A tryptophan on a loop, just after a proline and near charged residues on the neighboring strands, is the landmark of this binding site. The target is a DUF4873 domain-containing protein from Nocardia, possibly just one domain of it, and the binder is a helical miniprotein of 69 residues. All structures and binding effects here are computed, not measured, and may be mistaken.

Target sequence: MIELPAELVPAPDYSGPAVLDVPGAEVPVRVTLSGHLDPIDGRFHWYGRVTADPGVELPDPGRGQVTLILPDGAAAAGRLQERDPWGNLRIVGLGAPPFASGNR

Starting binder: SMSKREYIEEVIRLAEEFLRDNPGKNEELRELARKVIAFYKEKLETDPEYVETPDPEELLEFMEILKRQ

Folding the sequences together gives this model.
């Protein structure tokens, strides 16, 4: 029998509050983000999960580009993807992420 | 060490075990288990990059609930 431990997951590059800026609204959310430099296309790929606070509705996926803004004001363009079984949205982006990656 | 893919495969296995062992009980949890199975099976087959996306806290809670069943 395999005991199912708590998932041992590398720490995300960012986990915390954010604002999801879409046409007509700025939606307060929480995000968990990671990324990597893809050696095949030479671009930084970042991705993560967007969770709404209770009572806050997330926009529909597939509405084109959105902007994700972190508390320090850093922002990056991304795209909303599918919902998971709990209704959280996947977000993906290419190029400079909204979080700092190992540069302090 | 367990890969993220292996972890997702274990999630599917436990959810399927729950559905087999608990017919007609806890219909809300059974429906969630069906969604979890379908979602992650699709991701393992058609979207290998999904495993790089951080897991939701709800997944960890779901697994804890299943362990109590």
């Amino acid at each position: 029998m395999i005991e199912l431990p708590a998932e041992l997951v590398p720490a995300p590059d960012y986990s915390g509050p954010a604002v999801l800026d879409v046409p007509g609204a700025e939606v307060p959310v929480r995000v968990t983000l990671s990324g990597h430099l893809d050696p095949i296309d030479g671009r930084f790929h970042w991705y993560g999960r967007v969770t709404a606070d209770p009572g806050v509705e997330l926009p529909d996926p597939g509405r084109g580009q959105v902007t994700l803004i972190l508390p320090d004001g850093a922002a990056a363009a991304g795209r909303l993807q599918e919902r998971d079984p709990w209704g959280n949205l996947r977000i993906v982006g290419l190029g400079a992420p909204p979080f700092a990656s190992g540069n302090r | 060490s367990m890969s993220k893919r292996e972890y997702i495969e274990e999630v599917i296995r436990l959810a399927e075990e729950f559905l087999r062992d608990n017919p007609g009980k806890n219909e809300e949890l059974r429906e969630l288990a069906r969604k979890v199975i379908a979602f992650y099976k699709e991701k393992l087959e058609t979207d290998p990059e999904y495993v790089e996306t951080p897991d939701p806290e709800e997944l960890l809670e779901f697994m804890e609930i299943l362990k109590r069943q």

The binder's second and fourth helices gather around that tryptophan, Trp86. Each variant is made from the best design so far, the parent, and compared with it.

## Position 39: methionine

The first variant has methionine in place of Phe39, a residue of the binder's second helix that rests against the target's Glu82, Asp84 and Pro85. Predicted affinity is far lower, and the swap is dropped. The variant cannot be placed on the target with any certainty. Methionine is hydrophobic too, so the patch probably needs the broad, rigid face of a ring.

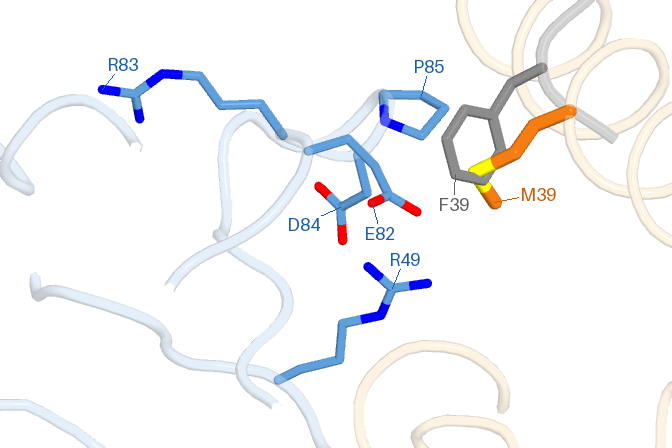
Methionine in place of Phe39 near the target's Arg49, Glu82, Arg83, Asp84 and Pro85, with the old side chain gray, the new one orange and target residues blue. Each close-up shows one of several predicted models, with close polar atoms joined by dashes; a bond that most other predictions lack is treated as absent in the text.

## Position 57: isoleucine

In the binder's fourth helix, Glu57 only grazes the target's Arg49. With isoleucine in its place, predicted affinity is essentially unchanged, and the parent stays. Isoleucine brushes the same arginine, which suggests that so marginal a contact depends little on charge.

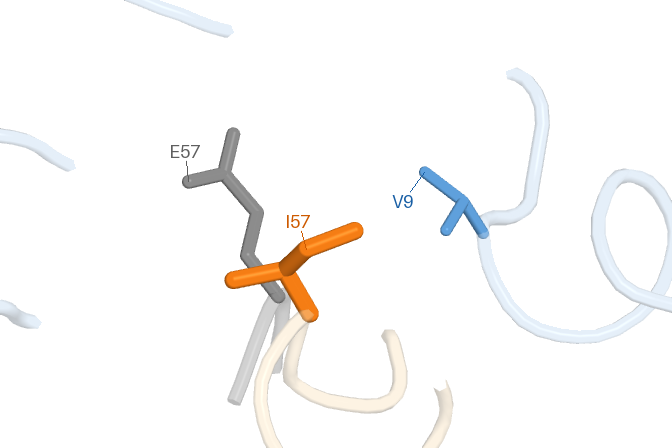
Isoleucine in place of Glu57, with the target's Val9.

## Position 56: glutamate

Next comes glutamate in place of Pro56, which begins the fourth helix and lies against the target's Arg49 and Trp86. The calculation has no real preference, so proline remains. Glutamate finds no lasting partner, and the binder loses touches on the target's Tyr47 and Thr32, while its Leu32 gains one on Pro85. The proline's contacts appear to be dispensable.

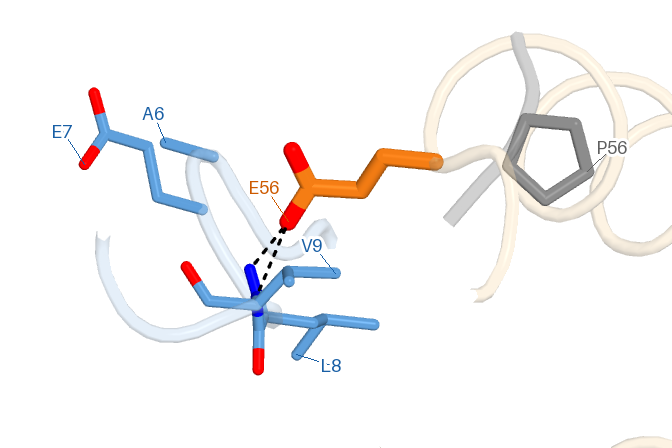
Glutamate in place of Pro56 near target residues Ala6 to Val9, with the old binder laid onto the new pose.

## Position 60: alanine

Leu60, also in the fourth helix, has no persistent contact with the target. Alanine in its place is favored by the calculation, and this variant becomes the parent. Alanine makes no lasting contact either, so the interface does not explain the gain. Its strong tendency to form helices may play a part.

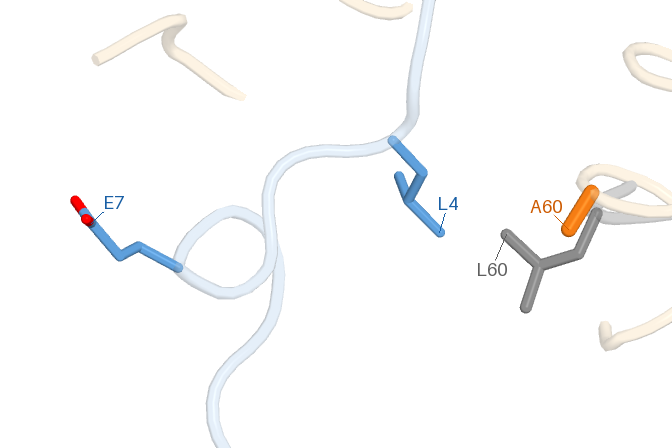
Alanine in place of Leu60, with the target's Leu4 and Glu7.

## Position 56: glutamine

In the new parent, Pro56 touches the target's Trp86. Putting glutamine in its place lowers predicted affinity, and the swap is set aside. Glutamine reaches the target's Leu4 and Val9 instead, and the binder's Lys35 meets Pro85. A polar amide pressed against hydrophobic side chains may pay for shedding water and get little back, a cost that glutamate could have avoided by staying clear.

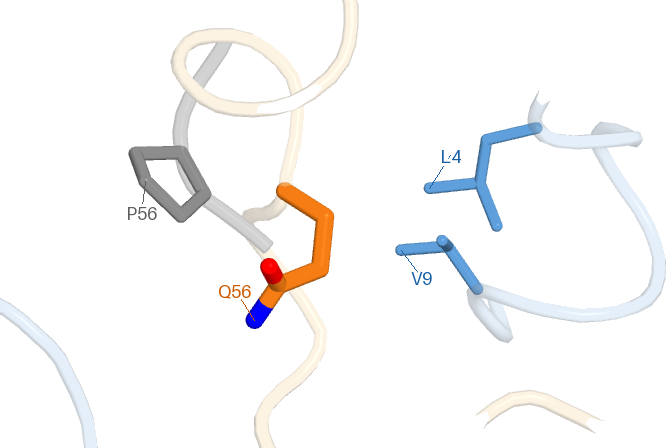
Glutamine in place of Pro56 beside the target's Leu4 and Val9, with the old binder laid onto the new pose.

## Position 58: proline

This variant has proline in place of Glu58, a fourth-helix residue that leans on the target's Trp86 and hydrogen bonds to Asn88. It is disfavored by the calculation and is not kept. Proline touches Arg49 and Trp86, and the binder's Asp55 and Glu57 form salt bridges with Arg49. However, the hydrogen bond is gone, and binder residues 52 to 54 lose their packing against the target's Tyr47, Gly48 and Thr32. In this parent, those losses may outweigh the gains.

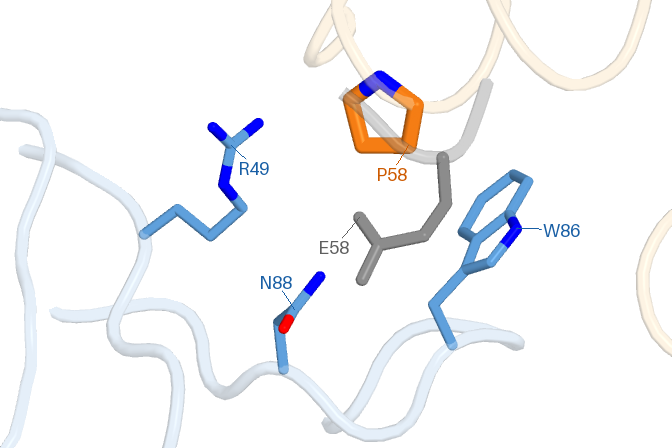
Proline in place of Glu58, with the target's Arg49, Trp86 and Asn88.

## Position 43: aspartate

Lys43 of the second helix lies along the target's Glu82 and forms a salt bridge with it, while sitting near the like charge of Arg90. Aspartate in place of Lys43 gives lower predicted affinity, so the lysine stays. The charge relationships are reversed: aspartate pairs with Arg90 but sits close to the negative Glu82. The binder's Glu58 also loses its hydrogen bond to Asn88. The new salt bridge apparently does not make up for the old one.

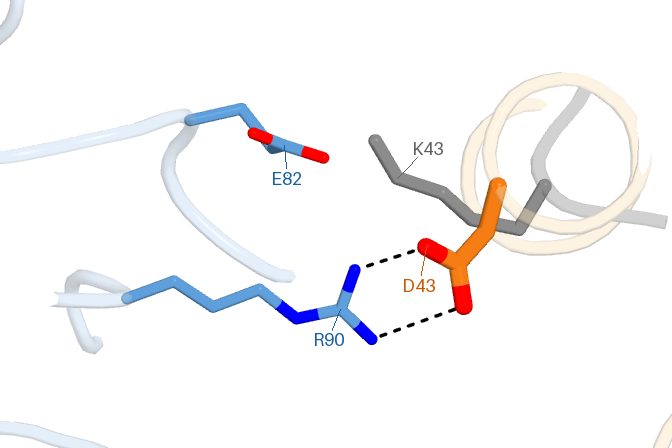
Aspartate in place of Lys43, with the target's Glu82 and Arg90.

## Position 43: methionine

Methionine in place of Lys43 puts a long, neutral side chain where the partner of the target's Glu82 was. The calculation strongly disfavors it, and the parent is retained. Methionine settles against Arg90, the binder shifts on the target, and its Thr53 and Pro54 lose their contacts. Read with the aspartate variant, this suggests that a salt bridge here helps position the binder, with Glu82 the preferred partner.

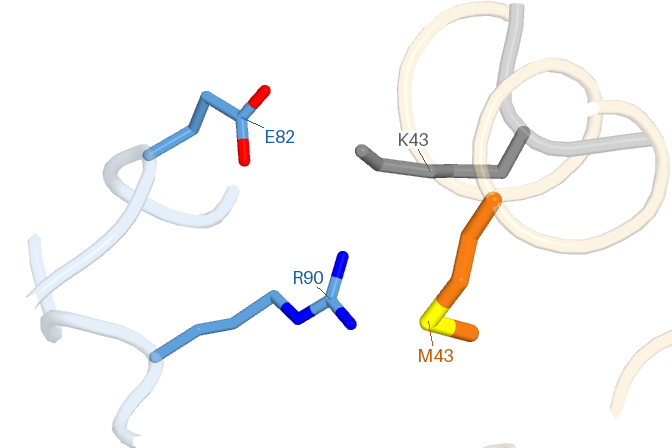
Methionine in place of Lys43, with the target's Glu82 and Arg90.

## Positions 56 and 64: leucine and glutamine

Here the fourth helix takes leucine in place of Pro56, which touches the target's Trp86, and glutamine in place of Glu64, which has no regular partner. Predicted affinity is higher, and both swaps pass into the new parent.

Leu56 nestles against the target's Leu4 and Leu8, while Gln64 just skims Met1. The binder's Met2 and Tyr7 also gain contacts near the target's N-terminus, although its Asp47 loses a salt bridge with Arg90. Leucine plausibly suits this hydrophobic patch better than glutamine did, but neither swap is tested alone, so the credit belongs to the pair.

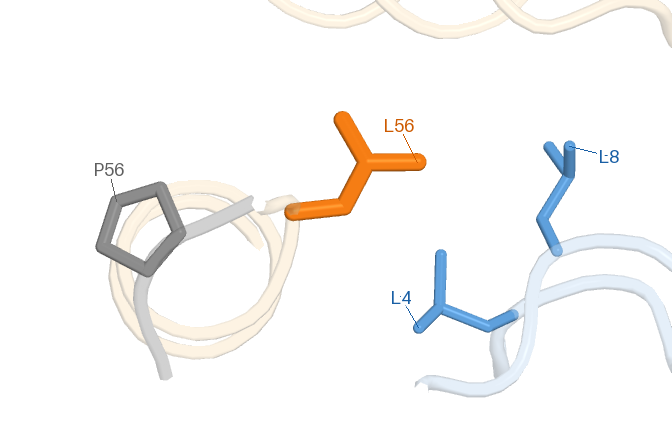
Leucine in place of Pro56 beside the target's Leu4 and Leu8, with the old binder laid onto the new pose.

## Position 58: proline in a different parent

Proline in place of Glu58 returns, now alongside Leu56 and Gln64. As before, the glutamate touches the target's Trp86 and hydrogen bonds to Asn88. This time the calculation favors the swap, and it is carried forward.

Proline again meets Arg49 and Trp86, but without the losses at binder residues 52 to 54 seen earlier. Proline often fits the first turn of a helix, and it may fit better once Pro56 is gone. That is an inference, but the reversal shows why a rejected swap can deserve another test after its neighbors change.

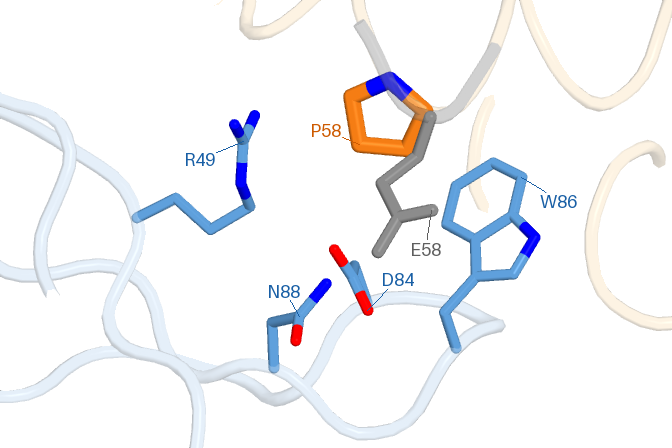
Proline in place of Glu58, with the target's Arg49, Asp84, Trp86 and Asn88.

## Positions 26 and 67: aspartate and leucine

Neither Asn26, in a binder loop, nor Lys67, late in the fourth helix, keeps up a contact with the target. With aspartate in place of Asn26 and leucine in place of Lys67, predicted affinity holds about level, and neither is adopted. Asp26 stays out of the interface, while Leu67 reaches the target's Met1. A chain end is often mobile, so a contact there may be worth little.

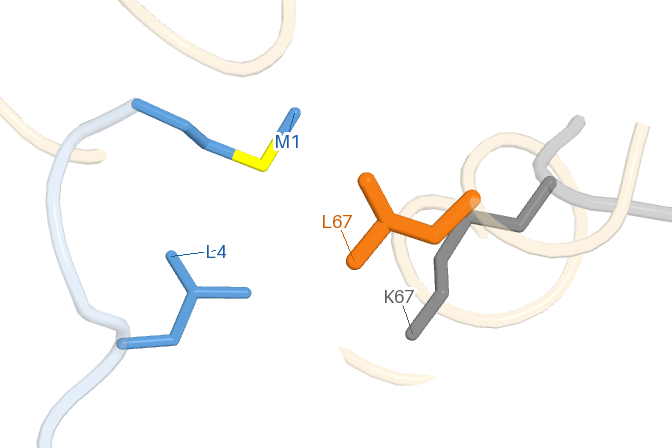
Leucine in place of Lys67, with the target's Met1 and Leu4.

## Positions 22 and 45: lysines

This variant carries lysine in place of both Asn22, in a loop, and Glu45, in the second helix; neither original residue engages the target. The calculation rates it much like the parent, which stays. The lysines find no partners, though the binder's Tyr7 picks up the target's Ile2. Extra positive charge away from the interface seems to matter little.

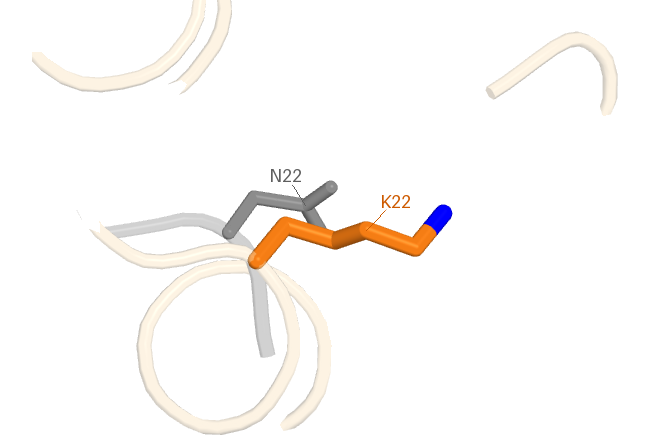
Lysine in place of Asn22, with no target residue near enough to be drawn.

## Position 50: isoleucine

Tyr50, in the binder's third helix, lies against the target's Arg90. Predicted affinity drops sharply with isoleucine in its place, and the swap is rejected. Isoleucine makes no lasting contact with the target. An aromatic ring can stack against arginine's flat, charged end, which a shorter, branched side chain probably cannot imitate.

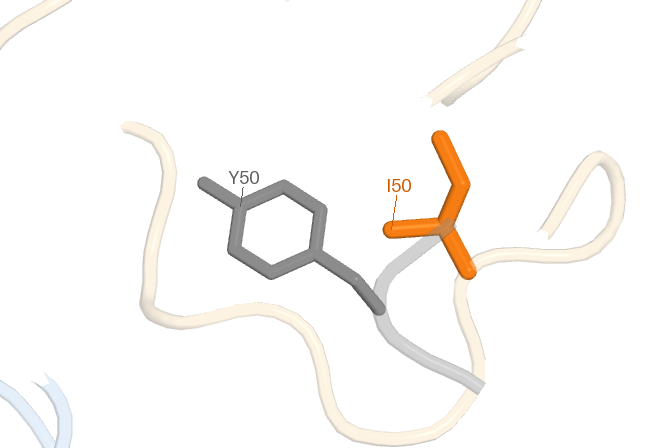
Isoleucine in place of Tyr50, with the old binder laid onto the new pose and no target residue near enough to be drawn.

## Position 36: lysine

Lysine in place of Val36 alters a second-helix residue tucked against the target's Pro85 and Trp86. The variant is heavily disfavored by the calculation and is discarded. No dependable binding arrangement emerges. A long, charged side chain would likely crowd the two rings and be cut off from water, whereas valine is compact and nonpolar.

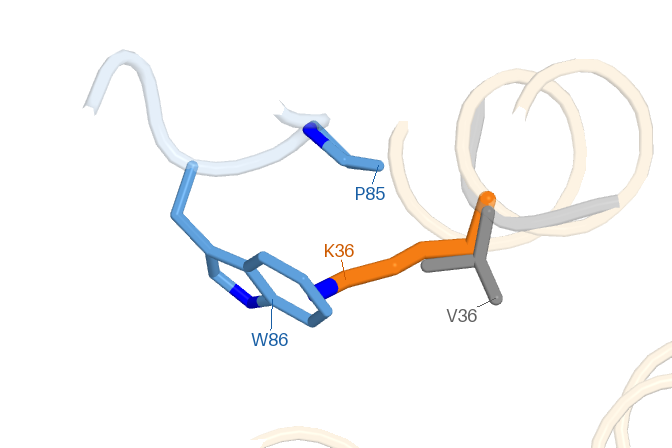
Lysine in place of Val36 beside the target's Pro85 and Trp86, with the variant laid onto the earlier design's pose.

## Position 39: aspartate

The binder's Phe39 still covers the target's Glu82, Asp84 and Pro85. Aspartate in its place leaves predicted affinity far lower, so the ring is kept. As with methionine, the position of the binder becomes uncertain. Loss of the ring is the likely common cause, and aspartate would also bring a negative charge up to acidic neighbors.

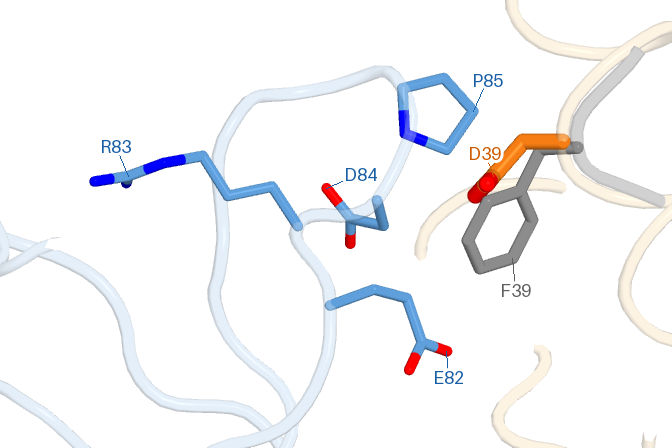
Aspartate in place of Phe39 near target residues Glu82 to Pro85, with the variant laid onto the earlier design's pose.

## Position 58: tryptophan

The parent's Pro58 sits against the target's Arg49 and Trp86. Tryptophan in its place is disfavored by a wide margin in the calculation, and proline stays. The large ring touches Thr51, Trp86 and Asn88 but not Arg49, and the binder's Thr53 loses a backbone hydrogen bond to Arg90. The extra bulk may push the adjoining binder loop out of position.

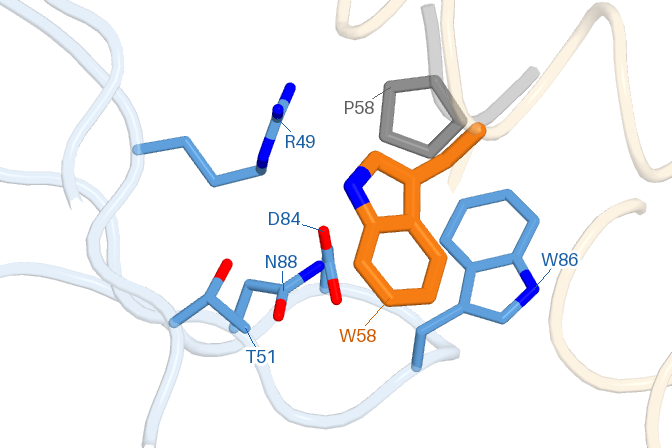
Tryptophan in place of Pro58, with the target's Arg49, Thr51, Asp84, Trp86 and Asn88.

## Positions 7 and 58: leucine and valine

Leucine goes in place of Tyr7, a first-helix residue touching the target's Leu4 and Leu8, and valine in place of Pro58, which meets Arg49 and Trp86. Predicted affinity is about the same, and the parent stands. Leu7 retains only Leu4, while Val58 keeps the proline's partners. Compact, nonpolar residues appear to fit position 58 in this parent, though the two swaps could be offsetting each other.

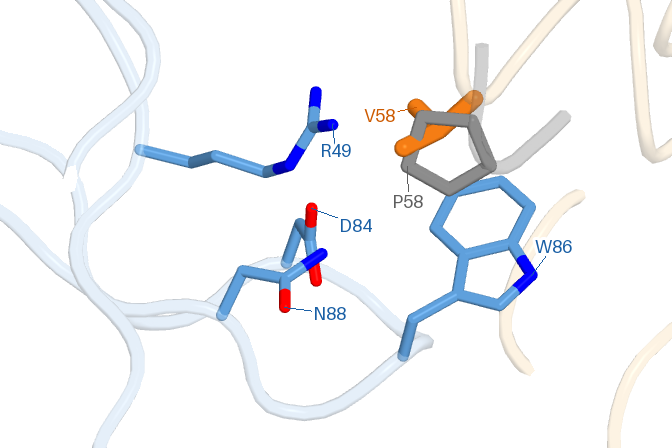
Valine in place of Pro58, with the target's Arg49, Asp84, Trp86 and Asn88.

## What the target asks of a binder

The best design has leucine in place of Pro56, proline in place of Glu58, alanine in place of Leu60 and glutamine in place of Glu64. Its predicted affinity is far higher than that of the starting binder, and its interface is modelled with confidence.

Final binder: SMSKREYIEEVIRLAEEFLRDNPGKNEELRELARKVIAFYKEKLETDPEYVETPDLEPLAEFMQILKRQ

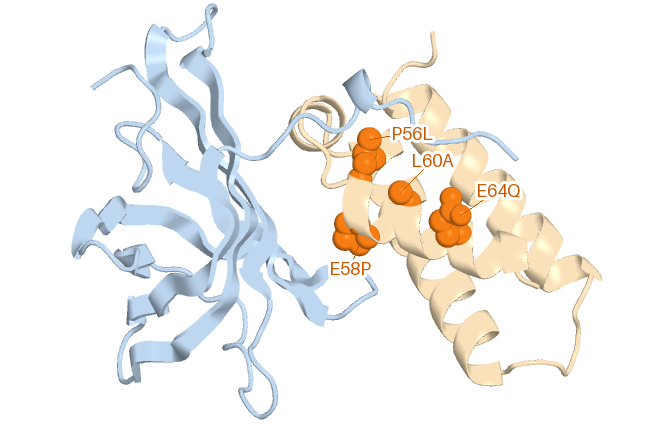
The whole final complex, with the target pale blue, the binder pale orange and the side chains that differ from the start as orange spheres.

The predictions favor a close, nonpolar fit around the target's Pro85 and Trp86. The binder supplies it with a small hydrophobic residue at 36 and an aromatic ring at 39, supported by Leu32, Tyr40, Leu59 and Phe62, which are not varied here. On the neighboring strands, the calculation prefers a positive residue at binder position 43 to pair with Glu82, and an aromatic one at 50 to lie against Arg90.

In the binder's fourth helix, the favored combination has leucine at 56 facing the target's N-terminal leucines, glutamine at 64 and alanine at 60. With those in place, a compact residue such as proline suits position 58, against Arg49 and Trp86.

The predictions argue against removing the rings at binder positions 39 and 50, placing a long charged residue at 36, neutralizing or reversing the charge at 43, putting glutamine at 56, or adding bulk at 58. New contacts alone are a poor guide, since several variants gain them with no rise in predicted affinity.